Engineer: What surface of the target does this binder cover?

Analyst: The target is acyl-homoserine-lactone synthase from Hyphomonas sp. CACIAM 19H1. The 64-residue minibinder lays two helices and their loops over a largely hydrophobic patch of helices and strands, bordered by loops and charged side chains. All the structures and binding effects here are computed estimates that experiments would have to confirm.

Engineer: The target sequence is: MFRVIGPRAHTQNRDRLARLFDLRETVVRAAGPGVYACAVPEPGRDRFDTAESVYVLAGDGGVLQGCIRLNPTTSPHMLGDFLAPHCDGPAGPGIWEGSRLVVDTGSVPDLLDQFELRCRLALGMTAWCLDEGIGQIVWLVRHAHFSKVAETFRTQALGQPIHLAEGGGWIPAMSAIDLEALDHLIERLRIAPEIVADLIAAGLDQTGACIA

The starting binder, our first lead, is: MDDDDDDSDEENEKLFELFLFLFSSEYSGLSDEEEEERLERQFKEFLKERRALKRAGKYPDRFR

In silico complex, binder last:
Amino acid sequence: MFRVIGPRAHTQNRDRLARLFDLRETVVRAAGPGVYACAVPEPGRDRFDTAESVYVLAGDGGVLQGCIRLNPTTSPHMLGDFLAPHCDGPAGPGIWEGSRLVVDTGSVPDLLDQFELRCRLALGMTAWCLDEGIGQIVWLVRHAHFSKVAETFRTQALGQPIHLAEGGGWIPAMSAIDLEALDHLIERLRIAPEIVADLIAAGLDQTGACIA
Amino acid sequence: MDDDDDDSDEENEKLFELFLFLFSSEYSGLSDEEEEERLERQFKEFLKERRALKRAGKYPDRFR
Repeated sequence: MFRVIGPRAHTQNRDRLARLFDLRETVVRAAGPGVYACAVPEPGRDRFDTAESVYVLAGDGGVLQGCIRLNPTTSPHMLGDFLAPHCDGPAGPGIWEGSRLVVDTGSVPDLLDQFELRCRLALGMTAWCLDEGIGQIVWLVRHAHFSKVAETFRTQALGQPIHLAEGGGWIPAMSAIDLEALDHLIERLRIAPEIVADLIAAGLDQTGACIA
Repeated sequence: MDDDDDDSDEENEKLFELFLFLFSSEYSGLSDEEEEERLERQFKEFLKERRALKRAGKYPDRFR
């Protein structure tokens, strides 16, 4: 379903993290630097990939196909750094930042499969946050869609729309992480109720034989 | 999403909202209008794939 790599598991997962940074680099080079352009030009590993970072991974057949980065707001993170002039970025142990959501669309061409993969990443993030007592995620949300994205995650703006590169606007935002969000993702993935707990436990197990 | 008898317009709107959230790209250099057009096009393709699998009986009811 998914795998979470916490800070204590970085050394054990060194090869998986190397593949994660290679995937990110491949996707970013094909798409361009996007919102990160001037402040974080590195297409792969960047200065916000720290010893405190948590990674959610997903893919089929042991092949990495998608990932997201989670950073504590109590350590180096984007909203506390180059985005700080643009937002009222809260900080605290229950507040983490999500960034660097990438999907290998070249290996996952069908949109239905891409949707499932993105839901698996969101499920892994949501389940891990709930297990750790993390109630809020801060991130950048596309300005054009901001009014429409509140259904799964109750989301509030942290500042005005910003333009860090050519293209559209982004809003620094904070989303609630709760059991309602978890249940919605379980429903969208159509996970059978009798296997939900085992799938989540397997994905959160940093020491076991996890998939992807 | 005018003729989908399997899902209501309200259900498709909720699905679209999640799709927008998940498919927004941090790496897109598109304008807001171009990004919105891309995502609407992709959502129509996504619904078309989903309906085709449902009609063929190949859309699983539950994830294993």

How is binding affected by F to R at position 63?

Analyst: It isn't, really, in the prediction. In the binder's tail, F63 rests against target M1 and I191 and makes backbone hydrogen bonds with R190 and A192. Arginine finds no lasting partner, while binder L53 picks up target L112. The phenylalanine seems dispensable here, but the lead is unchanged.

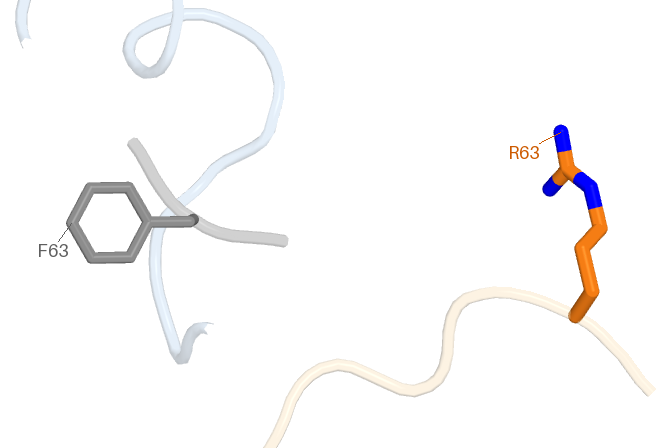
F to R at position 63, with the old binder overlaid on the new pose, the old side chain gray and the new orange; target residues, otherwise blue, are too distant to appear. These views use one predicted model apiece and draw its polar contacts as dashes; some don't hold up in repeat predictions, and the text doesn't count them.

Engineer: With E to A at position 35, does the binder become less sticky?

Analyst: Yes, it is predicted to be less sticky, so glutamate stays. On the binder's second helix, E35 lies against target R142 and forms a salt bridge with it. Alanine still touches R142 but cannot pair with its charge, which may contribute to the loss. Contacts also shift elsewhere.

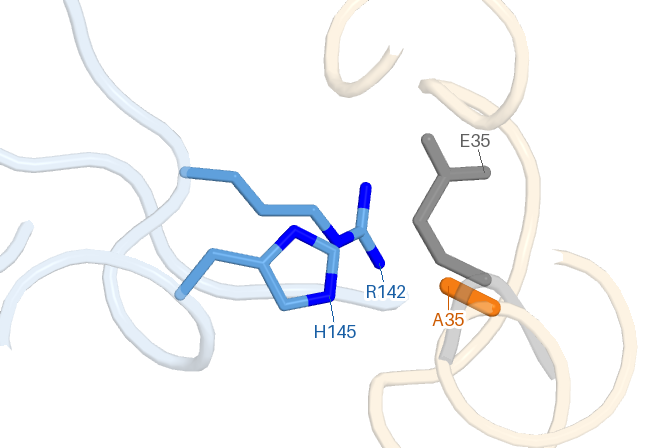
E to A at position 35, with target R142 and H145.

Engineer: Do L to I at position 20 and E to K at position 35 together help or hurt?

Analyst: They hurt predicted binding badly and are dropped. In the current lead, first-helix L20 sits against target H145 and K148, and E35 pairs with target R142. The variant cannot be placed reliably, so its contacts are unknown. Lysine may repel R142 and isoleucine may suit the helix less, but their effects can't be separated.

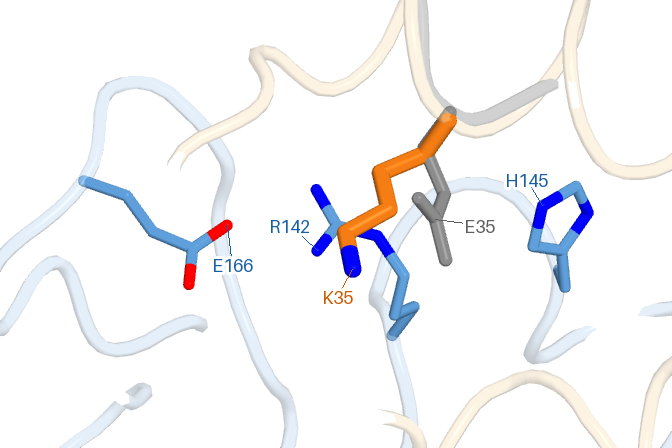
E to K at position 35, with target R142, H145 and E166.

Engineer: Claim: L to A at position 18 plus R to F at position 62 makes a better binder than the current lead. Agree or disagree?

Analyst: Agree, it is predicted to bind better and becomes the current lead. In the tail, R62 leans on target R190, whereas phenylalanine settles among target E116, C119, R120, I191, I195 and L199, with a backbone hydrogen bond to A192. On the first helix, L18 presses against target F115 and R188, while alanine only grazes the surface. Burying the ring in a partly hydrophobic pocket plausibly helps, and the smaller alanine may let the helix resettle, but neither edit can take sole credit.

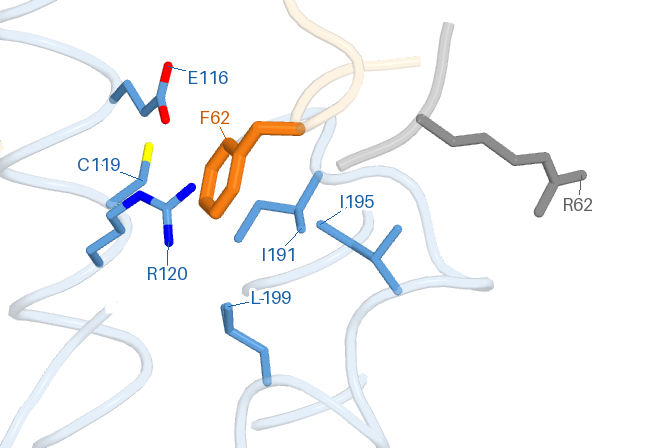
R to F at position 62, with the old binder overlaid on the new pose, among target E116, C119, R120, I191, I195 and L199.

Engineer: Does S to G at position 31 make binding tighter or looser than in the current lead?

Analyst: Neither; it is expected to bind about as well, and serine stays. This residue, in the loop between the binder's helices, hydrogen-bonds to target R142 through its backbone, which glycine also does.

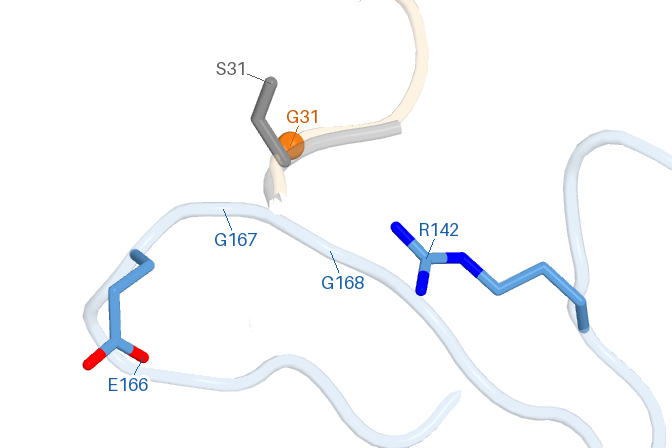
S to G at position 31, with target R142, E166, G167 and G168.

Engineer: Tell me whether Y to W at position 27 leaves binding better or worse.

Analyst: Neither; modelled binding looks about equal. In the same loop, tyrosine touches target V28, R100 and V102, while tryptophan lies against Y36. One set of ring contacts apparently substitutes for another. The current lead keeps tyrosine.

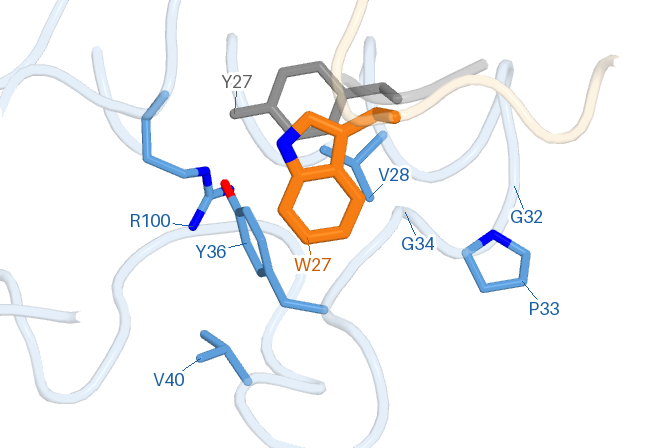
Y to W at position 27, with target residues including V28, Y36 and R100.

Engineer: How is binding affected by E to A at position 36 with E to I at position 49?

Analyst: Hardly at all, by the prediction, and neither is kept. Both sit on the second helix. Position 36 only brushes target H145 either way. Binder E49 hydrogen-bonds to the backbone of target L111 and L112 but lies near the negative D110. Isoleucine removes both the bonds and the repulsion, which may cancel out.

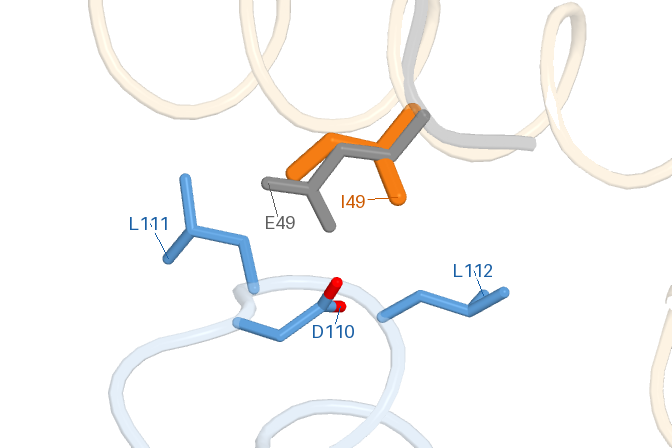
E to I at position 49, with target D110, L111 and L112.

Engineer: Does E to D at position 26 help or hurt?

Analyst: It helps predicted binding, and this variant becomes the current lead. Just before the edit, loop residue E26 only skims target W170. Aspartate rests on target Y36 and hydrogen-bonds to both Y36 and the backbone of R100. Glutamate makes those contacts in the starting design, so the shorter side chain, with the same charge and less freedom, may simply hold them more readily.

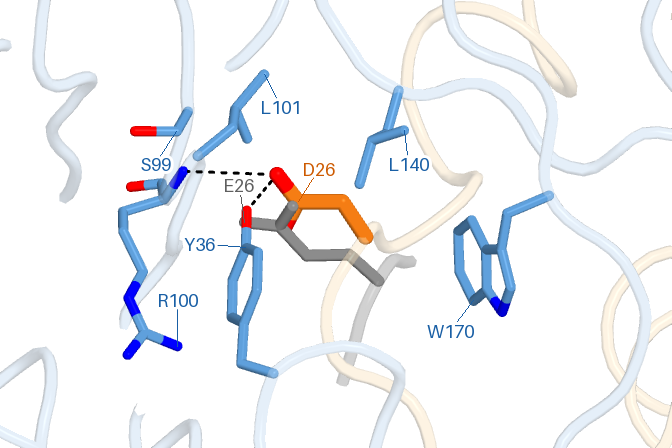
E to D at position 26, with target residues including Y36, R100 and W170.

Engineer: Claim: S to P at position 28 with E to Q at position 49 beats the current lead. Agree or disagree?

Analyst: Disagree; computed binding is about equal, so neither carries forward. Loop residue S28 makes only glancing contacts, while proline meets target G34, V35 and W170 and bonds to R142 through its backbone. Glutamine keeps the hydrogen bonds to target L111 and L112 without repelling D110. The contacts don't explain why nothing is gained.

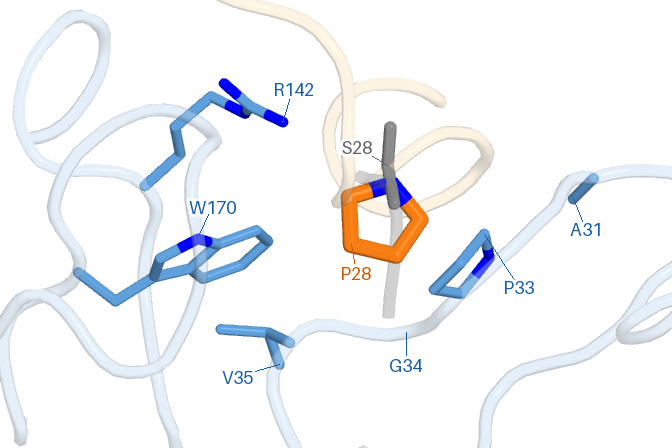
S to P at position 28, with target residues including G34, V35, R142 and W170.

Engineer: With S to A at position 24 and Q to L at position 42, is binding tighter or looser?

Analyst: Neither; it is predicted to bind about as well, and the current lead stands. Alanine, in the loop, turns a faint touch on target H145 into packing. On the second helix, leucine lies against target L111 just as glutamine does. Extra hydrophobicity seems to add little here.

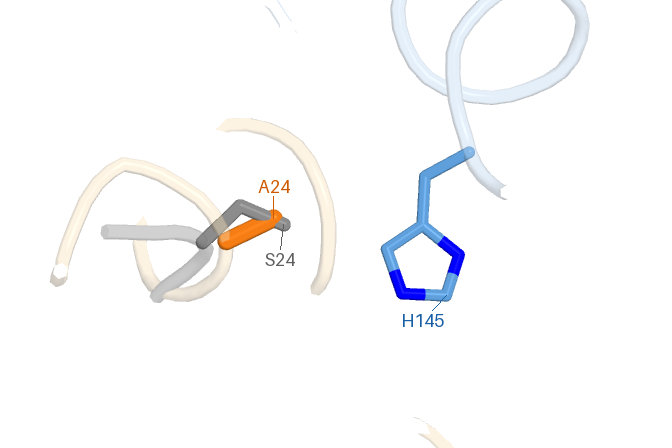
S to A at position 24, with target H145.

Engineer: Tell me whether F to Y at position 16 with S to P at position 28 leaves binding better or worse.

Analyst: Neither; the estimate is about equal, and both are set aside. First-helix F16 scarcely reaches target K148, and tyrosine has no stable contact, so its hydroxyl probably has little to offer. Proline this time sits against target Y36.

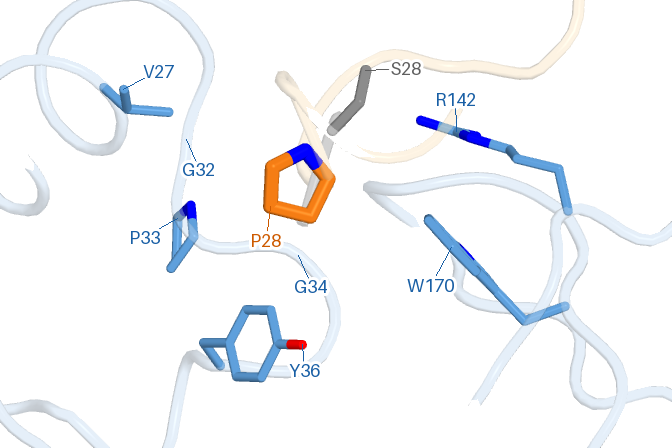
S to P at position 28, with target residues including G34, Y36 and W170.

Engineer: How is binding affected by S to P at position 28 alone?

Analyst: It isn't, really, as modelled, so serine remains. Like serine, proline only grazes target P33, G34, R142 and their neighbors. Its contacts differ from variant to variant, suggesting that it doesn't fix this loop in one position.

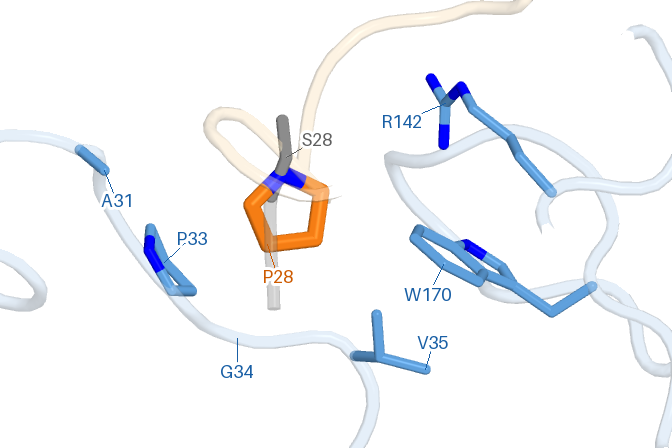
S to P at position 28, with target residues including P33, G34 and R142.

Engineer: With S to Y at position 25 and Q to W at position 42, does the binder become less sticky?

Analyst: No, it is predicted to be equally sticky, and neither edit is adopted. Loop residue S25 hardly meets target W170, while tyrosine reaches L101, W139 and V141. Tryptophan keeps glutamine's contact with target L111. There seems to be room for both rings, though contacts lost along the binder's first helix may offset the added packing.

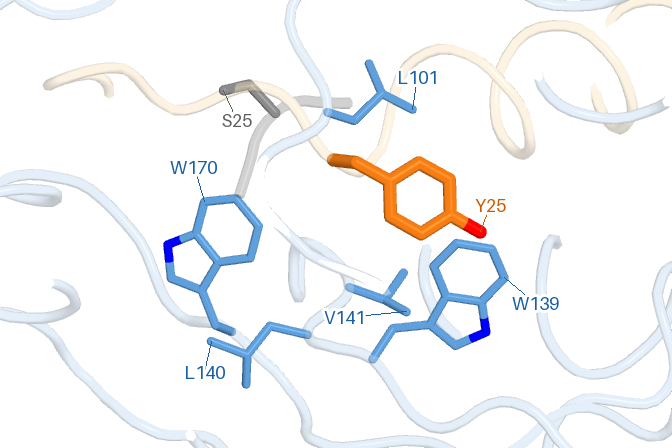
S to Y at position 25, with target L101, W139, L140, V141 and W170.

Engineer: Do E to D at position 13 and E to R at position 49 help or hurt?

Analyst: Neither, in the prediction, so the current lead holds. First-helix E13 forms a salt bridge with target K148 that the shorter aspartate loses. Arginine gains one with target D110 but gives up the hydrogen bonds to L111 and L112. These trades may balance, or each may matter little.

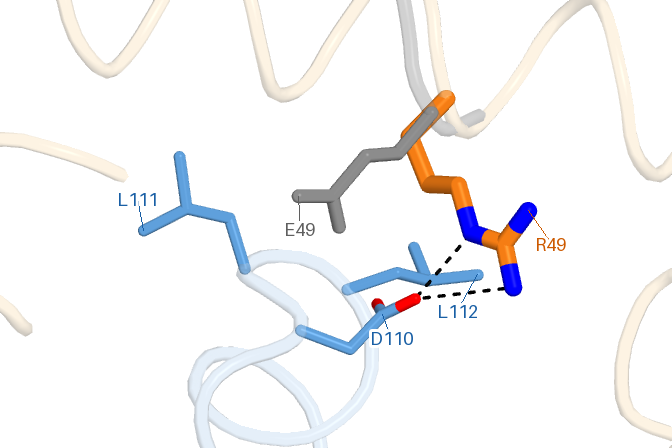
E to R at position 49, with target D110, L111 and L112.

Engineer: Claim: E to Y at position 17 with F to Y at position 62 makes a better binder. Agree or disagree?

Analyst: Disagree; expected binding is about equal, and neither is retained. On the first helix, Y17 still touches target K148 and E151, shedding both glutamate's repulsion with E151 and its salt bridge to R188. Binder Y62 fills the same pocket as phenylalanine and also reaches target L199, so either ring appears to fit.

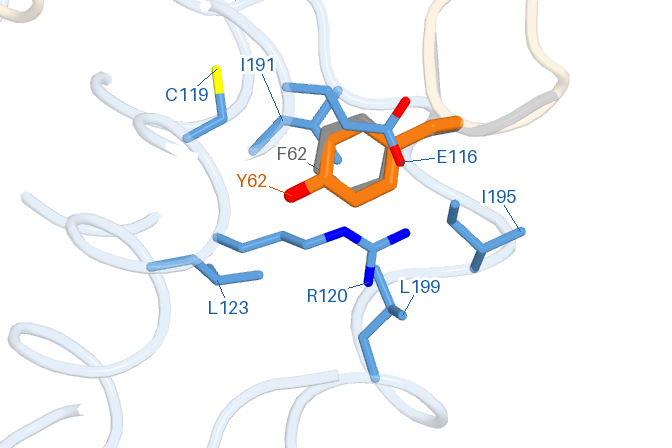
F to Y at position 62, with target residues including C119, I191, I195 and L199.

Engineer: Does A to E at position 18 make binding tighter or looser?

Analyst: Far looser, according to the prediction, so alanine stays. Binder A18 makes a backbone hydrogen bond to target T152. Glutamate bonds with target H184 and R188 but pushes its charge against F115 and F153, and binder D7 and E11 lose their salt bridges to target R190. Stripping water from a carboxylate beside aromatic rings probably costs more than the new bonds repay. Both leucine and alanine avoid that cost.

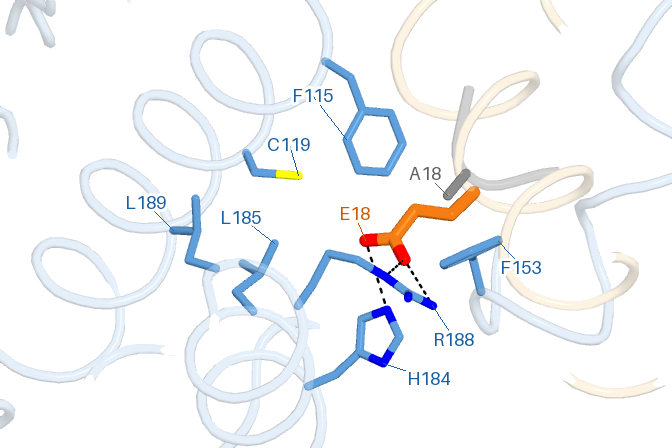
A to E at position 18, with target residues including F115, F153, H184 and R188.

Engineer: Which design comes out best overall?

Analyst: The one carrying L to A at position 18, E to D at position 26 and R to F at position 62. It is predicted to bind far better than the start, with a confidently modelled interface.

Its sequence is: MDDDDDDSDEENEKLFEAFLFLFSSDYSGLSDEEEEERLERQFKEFLKERRALKRAGKYPDFFR

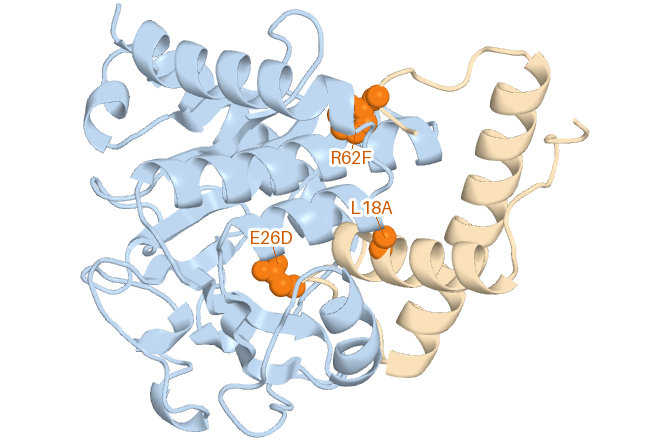
The whole final complex, with the target pale blue, the binder pale orange and the side chains changed from the start as orange spheres.

Engineer: What does this target want from a binder?

Analyst: The predictions favor a hydrophobic core with polar anchors around it. Binder L15, F19, L22, F23 and F46 gather around target F115, while binder F21 reaches target W139, V149 and F153. That core is inferred from contacts, since no variant changes it. Beside it, the favored combination is a small, uncharged residue at binder position 18 and an aromatic ring at 62, in the pocket by target I191 and I195.

For the anchors, they favor aspartate at binder position 26, bonding to target Y36 and R100, and glutamate at 35, facing target R142. That salt bridge disappears in some variants without penalty, so it may not be glutamate's whole contribution. Binder positions 27, 28, 31, 42 and 49 tolerate the substitutions tried without a predicted gain, so added contacts alone are a poor guide. The predictions argue against alanine at 35, and most strongly against pairing lysine at 35 with isoleucine at 20, or placing glutamate at 18.